Engineer: The target is the bifunctional protein FolD from Pseudomonadota, possibly just one domain of it. The site spans helices, strands and loops, and a three-helix minibinder of 87 residues lies against it.

Target sequence: MTARILDGKRIANELLDQIAGRVAARQEQGLRTPGLAVILVGSDPASAVYVRNKRRACDQVGFNSFGFDLPAETPQDELFALIDRLNADPDVHGILVQSPLPPHIDEDALVDRIDPSKDVDGFQAINIGRLALRRFGLRPCTPKGVMTLLGHTDQPVRGKHAVIVGVSNHVGRPLGLELLIAGATTTSCHRFTPDLEAHVRRADIVVVAVGKPGLVKGEWIKPGAVVVDVGINRLDDGRLVGDVEFETAAERAGWITPVPGGVGPMTVATLIENTLEAAEMADAG

Starting binder: QEDESYENEFDDAVIVILKEAQERVKNNAKTLEDYEKLKEKVLALIKEAAIKYGASLKDYREFVEIFLEWFKEQLEAFKKKQKKKEQ

Here is the predicted structure of the unmutated complex.
């Protein structure tokens, strides 16, 4: 049977439309327009594209977008001062510092300086701690986006065996925590895992986030499984593919994300969602 | 509906092309000729992606400009490094 497609582009667009409606309702009620500050240091070209896309998503939903395009040599103390100012600004609900930063900047220190209530990327150590402790807080965008995608399947997460291939701080580690909270049995696989195939074959849910095309073979997919492919890779012929062998996996899976058009669009939409949540939390205070 | 609410496929393609370019500068670009070949290849790849995924002229031009600004900085840094070695 051919798998059903987890269409992240469509789901992300639906989410953004809903958020735009909520922003309009806030404005009619006289509440502050949600504001997102995006800090870009230097001219890293992939970073510039990511920032442009985040700003366009802000425009689409009616957020205030505060851009800070700073020279590569900007001193670290100047960045700390900017973050302190943005933390204190009631018109700024989210603060994002685009990675990577130049080598003279201590990225961890900069991120930890962001007020946890404005950490819309969700990677500030306090927010990761809140996630681990099952407390309310802003959650990392890609893992939260994956949980949203899973919610659009006919396959409840509770009681499922979820295999996570890849253990990055940005995806695999926080996703493992999200899946545990949702009631999955989780197995985290990484470069030290012997016999990756054996783990994947038993999985009801497979999430792959490594950045290696074809790492997970389609024949390993348990019939009826949900496959979430976080990776994006470009082949020699220019095609964009994930970490999973899509064509063969789609013959076995019950649900599968495409690449592109699966997880990627959800990451941006989730950033927008986090920013609105931050604004709503600020209203409550 | 006809609205370009997202051609995220083009954006994704460009992001990967740009990351590959960064890796090539880091690991493989040793001569001015290497830099010129890289420039020509990246511009061609962005154009090919724009055609394949139906990008607007505005988006295509924006990404070319992003790349060229970064490339100029890399080329200037390379030239400065070569000048120091000649001393």
């Amino acid at each position: 049977m051919t798998a059903r497609i987890l269409d992240g582009k469509r789901i992300a667009n639906e989410l953004l439309d809903q958020i735009a409606g909520r922003v309009a309702a806030r404005q009619e009620q006289g509440l502050r327009t949600p504001g997102l500050a995006v800090i870009l240091v230097g001219s890293d070209p992939a970073s510039a594209v990511y920032v442009r896309n985040k700003r366009r998503a802000c425009d689409q939903v009616g957020f205030n977008s505060f851009g800070f395009d700073l020279p590569a040599e900007t001193p670290q103390d100047e960045l700390f001062a900017l973050i302190d100012r943005l933390n204190a600004d009631p018109d700024v609900h989210g603060i994002l510092v685009q990675s990577p930063l130049p080598p003279h900047i201590d990225e961890d220190a900069l991120v930890d300086r962001i007020d946890p209530s404005k950490d819309v990327d969700g990677f500030q150590a306090i927010n990761i701690g809140r996630l681990a402790l099952r407390r309310f807080g802003l959650r990392p965008c890609t893992p939260k986006g994956v949980m949203t995608l899973l919610g659009h399947t006919d396959q409840p997460v509770r009681g499922k065996h979820a295999v996570i291939v890849g253990v990055s701080n940005h995806v695999g580690r926080p996703l493992g925590l999200e899946l545990l909270i949702a009631g999955a049995t989780t197995t985290s696989c990484h470069r030290f895992t012997p016999d990756l195939e054996a783990h994947v074959r038993r999985a009801d849910i497979v999430v792959v986030a490594v950045g290696k095309p074809g790492l997970v073979k389609g024949e390993w997919i348990k019939p009826g499984a949900v496959v979430v492919d976080v990776g994006i890779n470009r082949l020699d012929d220019g095609r964009l593919v994930g970490d999973v062998e899509f064509e063969t996996a789609a013959e076995r899976a019950g649900w599968i994300t495409p690449v592109p058009g699966g997880v990627g669009p959800m990451t941006v939409a989730t950033l927008i969602e986090n920013t609105l949540e931050a604004a709503e939390m600020a209203d409550a205070g | 509906q006809e609205d370009e609410s997202y051609e995220n496929e083009f954006d994704d393609a460009v992001i990967v092309i740009l990351k590959e370019a960064q890796e090539r500068v880091k690991n493989n670009a040793k001569t001015l000729e290497d830099y010129e070949k890289l420039k020509e290849k990246v511009l061609a790849l962005i154009k090919e992606a724009a055609i394949k995924y139906g990008a607007s002229l505005k988006d295509y031009r924006e990404f070319v400009e992003i790349f060229l600004e970064w490339f100029k900085e890399q080329l200037e840094a390379f030239k400065k490094k070569q000048k120091k070695k000649e001393q």

Analyst: All structures and binding outcomes here are computed predictions, not laboratory measurements. Each design is compared with the parent sequence, meaning the best one so far.

Engineer: What does W70E do in the binder's third helix?

Analyst: Predicted binding is about the same, so the parent sequence stays. The tryptophan rests on target P45, while glutamate touches target S43, P45 and A48. Other contacts come and go around it, and the large ring appears dispensable.

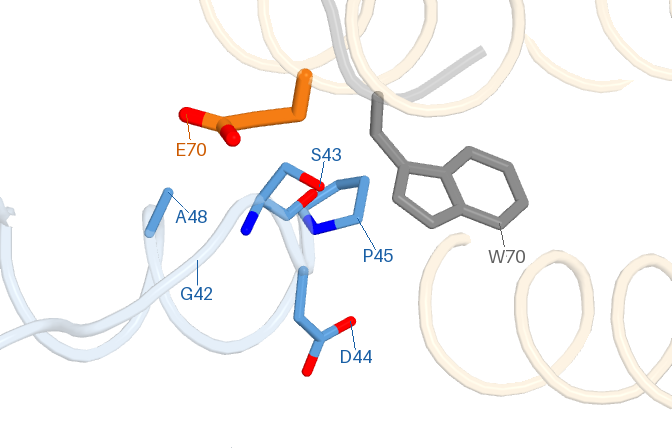
W70E is shown near target S43, P45 and A48, with the old side chain gray, the new one orange and target residues blue. Each close-up shows one of several predicted models, with close polar atoms joined by dashes; the text goes by what most predictions agree on, which may be fewer bonds.

Engineer: And E4P/E62M, in the first and third helices?

Analyst: That design is a poorer predicted binder and is dropped. Binder position 4 only grazes the target with either residue. Methionine still lies against target R52 but cannot form the salt bridge of binder E62. The lost charge pair may be the cost, though proline could also disturb the first helix.

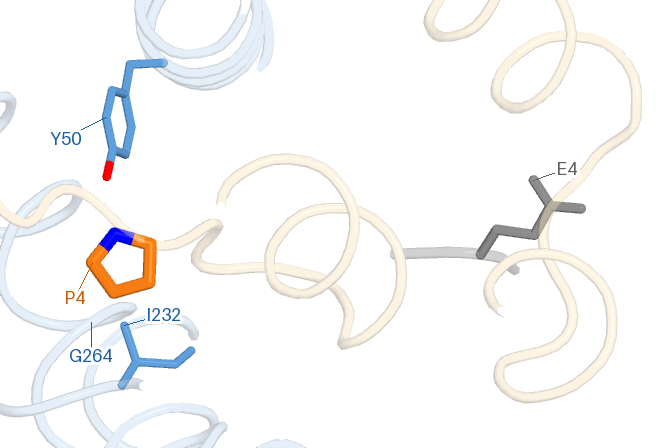
E4P is shown with target Y50, I232 and G264, the old binder superimposed on the new placement.

Engineer: What about I17W/I66M, in the same two helices?

Analyst: The calculation strongly disfavors it, and neither change is kept. In the parent sequence, I17 leans on target R234, and I66 on target P45 and A48. The altered binder cannot be placed reliably, so there are no new contacts to explain the result.

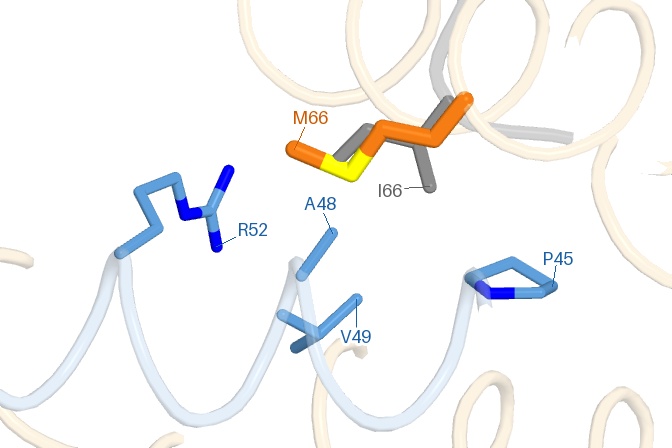
I66M is shown with target P45, A48, V49 and R52.

Engineer: How does L18F fare in the first helix?

Analyst: It is predicted to stabilize the complex and enters the parent sequence. Leucine touches target P45, whereas phenylalanine covers P45, A46 and V49. The broader ring probably fits this patch of small nonpolar side chains more fully. Binder Y53 also gains a hydrogen bond to the backbone of target G238.

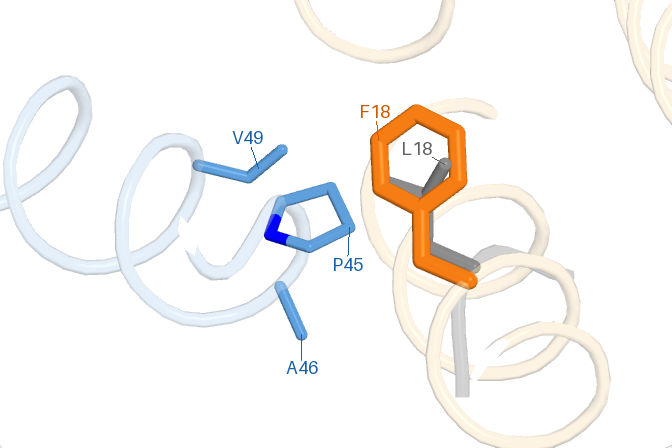
L18F is shown with target P45, A46 and V49.

Engineer: And E20Y, further along that helix?

Analyst: It is predicted to destabilize the complex, so E20 stays. The glutamate forms a salt bridge with target R234, while tyrosine finds no lasting partner. Binder I17 also loses touch with that arginine, and binder Y53 loses its hydrogen bond. Gains at binder E9 and V16 apparently do not compensate.

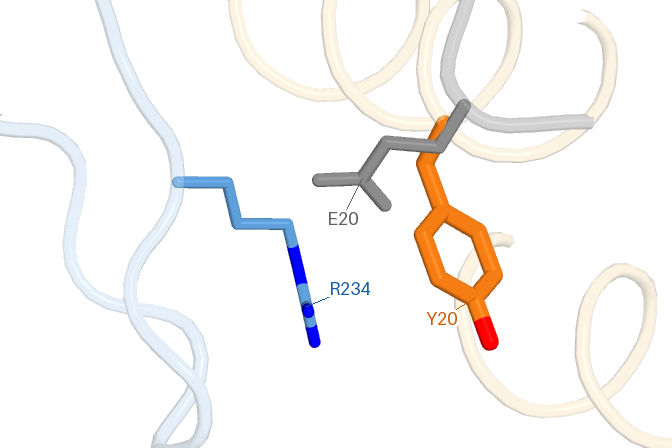
E20Y is shown with target R234.

Engineer: What happens with E20R?

Analyst: It is disfavored too, and set aside. The new arginine hydrogen-bonds to the backbone of target R234 but brings two positive charges close together, and the binder's Y53 bond is again lost. Since both an aromatic and a basic replacement fall short, the negative charge probably matters here.

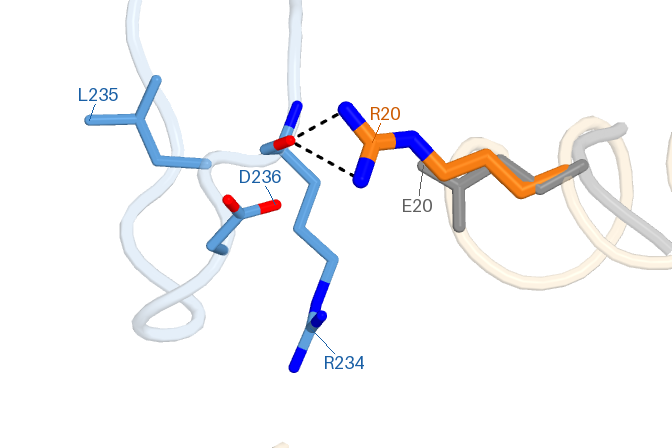
E20R is shown with target R234, L235 and D236.

Engineer: What about N8Y/D12A, both in the first helix?

Analyst: This is a better predicted binder and becomes the parent sequence. Binder N8 has no consistent partner, but tyrosine lies against target K9 and P265. Binder D12 rests on target I232, while alanine only skims I232, L240 and P260. The ring may add useful buried surface, and removing a charge from nonpolar surroundings may help, but the two effects cannot be separated. The gain comes despite lost contacts at binder Y6, K19 and Y53.

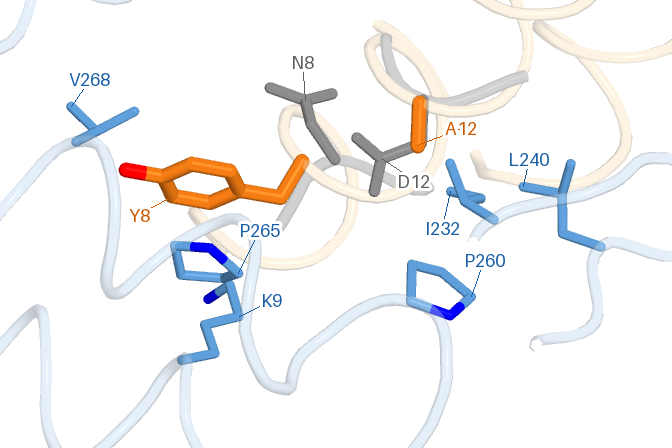
N8Y/D12A is shown with target K9, I232, L240, P260 and P265.

Engineer: How about E7Q/I17A/K52Y/D59S, spread over all three helices?

Analyst: The calculation disfavors it, so the parent sequence stands. Binder E7 trades its salt bridge with target R56 for a hydrogen bond. Binder D59 pairs with both target R52 and R56, whereas serine only hydrogen-bonds to the former. Alanine at 17 no longer reaches target R234, although tyrosine at 52 meets target R239 more closely than lysine does. Weaker charge pairing is a plausible cause, but no change is isolated.

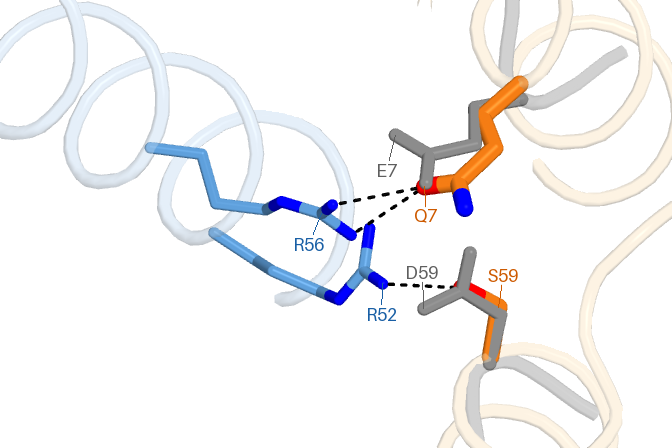
E7Q/D59S is shown with target R52 and R56.

Engineer: And D11W/Q22V/K52R/W70Y, also across all three?

Analyst: The calculation favors it, and all four changes carry forward. In the first helix, D11 gives up a salt bridge with target R52 and a hydrogen bond to target N53, and tryptophan lies against target N53 and R56 instead. Valine at 22 keeps target P45 but loses glutamine's hydrogen bond to target D44. Tyrosine at 70 sits on target P45, as tryptophan does.

In the second helix, binder K52 only brushes target G238 and R239. Arginine settles against both and hydrogen-bonds to the backbone of target D237, while neighboring binder Y53 gains contact with target L240 and a bond to its backbone. These additions may outweigh the lost polar contacts, though the credit belongs to the whole set.

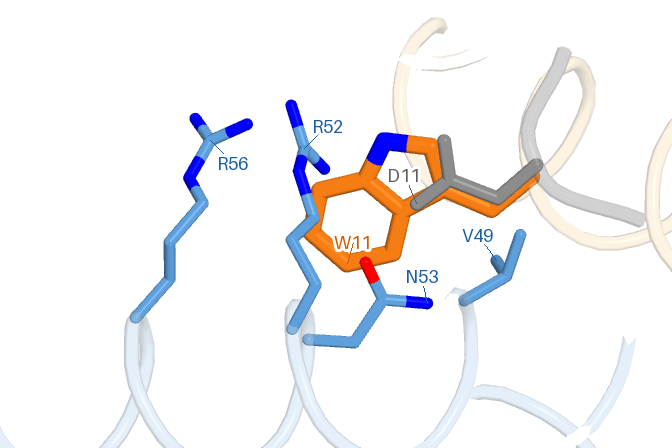
D11W is shown with target V49, R52, N53 and R56.

Engineer: What does E7D/A12L/E20W/E73Q do, in the first and third helices?

Analyst: It is predicted to destabilize the complex and is discarded. The shorter aspartate at 7 loses the salt bridge to target R56 and just grazes target K9, while tryptophan at 20 loses the bridge to target R234. Leucine at 12 gains contact with target I232, and glutamine at 73 preserves the hydrogen bond to target S43. The missing bridges are the likely cost, consistent with the other E20 replacements.

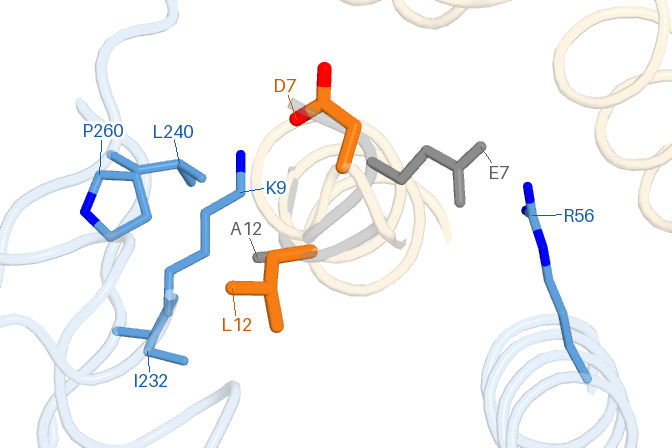
E7D/A12L is shown with target K9, R56, I232, L240 and P260.

Engineer: And Y8W/R52Q/E62I/Y70F, involving each binder helix?

Analyst: It is a poorer predicted binder and is not kept. Tryptophan at 8 retains tyrosine's partners and adds target V268, and phenylalanine at 70 stays on target P45. However, glutamine at binder position 52 loses the backbone bond to target D237 and scarcely reaches G238 and R239. Isoleucine at 62 touches target R52 without a salt bridge, and binder S5 leaves target K9. The polar losses may matter more than the ring swaps.

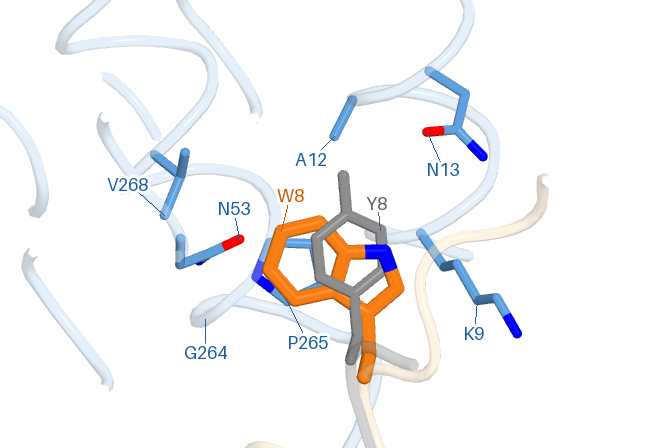
Y8W is shown with target residues including K9, P265 and V268.

Engineer: How does A13L fare in the first helix?

Analyst: The calculation is essentially indifferent, so alanine stays. Leucine keeps alanine's contact with target L240 and adds target R234, but binder I17 and Y53 lose their contacts with R234 and L240, respectively. The extra bulk seems merely to redistribute the packing.

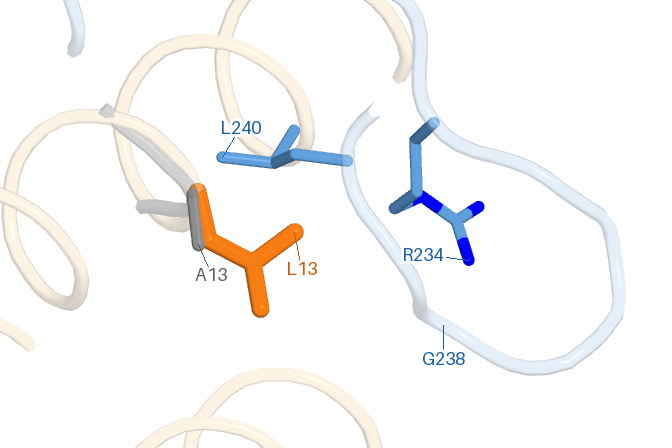
A13L is shown with target R234, G238 and L240.

Engineer: What about I46L/E69K, in the second and third helices?

Analyst: Predicted stability of the complex is about level, and the parent sequence is retained. Neither position steadily engages the target before or after, which may explain why even a charge reversal is tolerated. Binder S5 loses contact with target K9 at no evident cost.

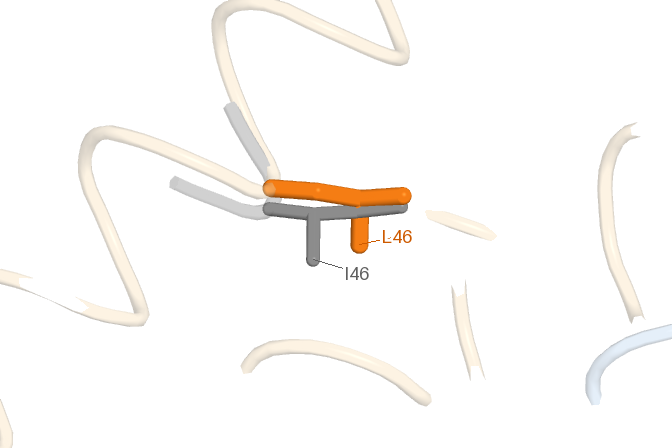
I46L is shown with no target residue near enough to draw.

Engineer: And F18D, in the first helix?

Analyst: It is predicted to destabilize the complex greatly, so phenylalanine stays. Aspartate still touches target P45 and A46, even hydrogen-bonding to the A46 backbone, but it loses target V49 and puts a negative charge beside target D44. Binder V22 also leaves target P45. Repulsion and the cost of burying a charge probably add to the loss of nonpolar coverage.

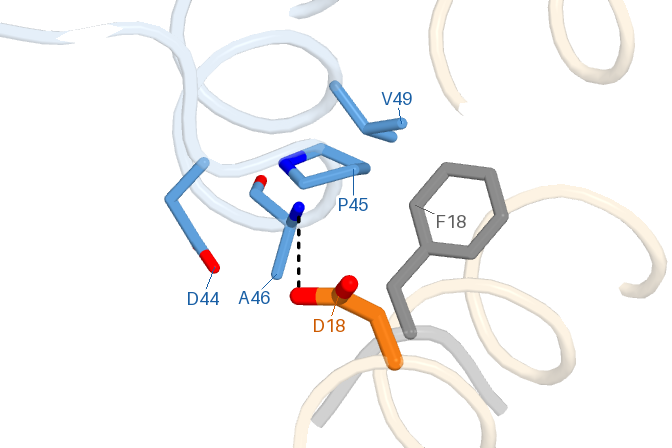
F18D is shown with target D44, P45, A46 and V49.

Engineer: What does E4L/E62F do, in the first and third helices?

Analyst: It is disfavored by the calculation and left behind. Binder E4 hardly reaches target Q60, while leucine rests on target R56. Phenylalanine at 62 stays against target R52 but forfeits the salt bridge. Every design replacing E62 loses that bridge and does worse, which suggests it matters, although each also carries other changes.

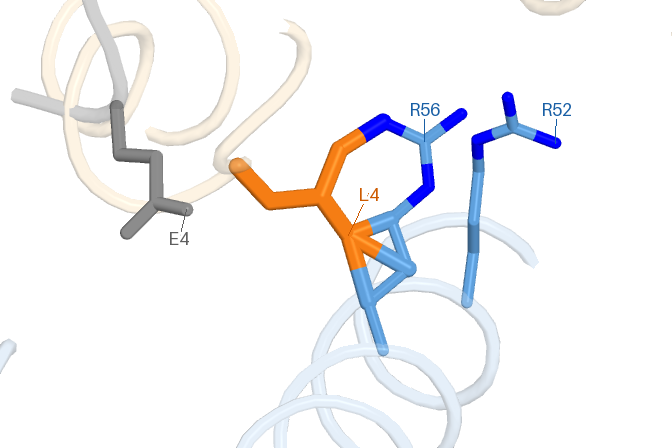
E4L is shown with target R52 and R56, the old binder superimposed on the new placement.

Engineer: Which design is best overall?

Analyst: The one carrying N8Y/D11W/D12A/L18F/Q22V/K52R/W70Y. It is a far better predicted binder than the start, with a confidently modelled interface.

Final binder: QEDESYEYEFWAAVIVIFKEAVERVKNNAKTLEDYEKLKEKVLALIKEAAIRYGASLKDYREFVEIFLEYFKEQLEAFKKKQKKKEQ

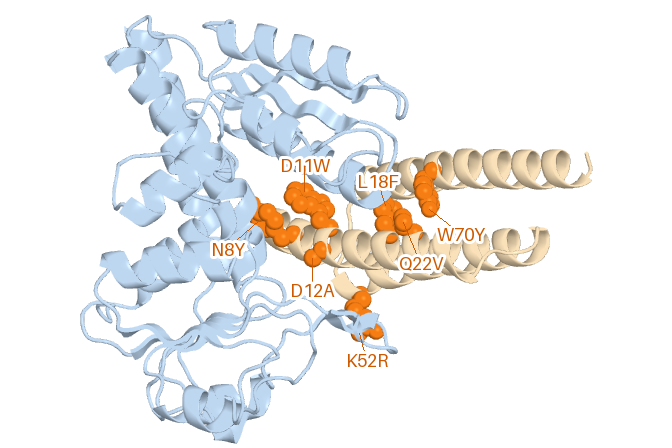
The whole final complex is shown with the target pale blue, the binder pale orange and side chains that differ from the start as orange spheres.

Engineer: So what does this target want from a binder?

Analyst: The predictions most clearly favor phenylalanine at binder position 18, covering target P45, A46 and V49, and glutamate at 20, paired with target R234. Single changes support both.

On the less direct evidence of combined changes, they favor aromatic rings at binder positions 8 and 11, alanine at 12, and arginine at 52 reaching the backbone of target D237. They also favor keeping binder E7, D59 and E62 as acidic partners for target R52 and R56. Binder positions 13, 46, 69 and 70 appear more tolerant.

The predictions argue against an acid beside target D44, a positive charge at binder position 20, and giving up the salt bridges at binder positions 7, 20, 59 and 62. They also weigh heavily against I17W/I66M as a pair.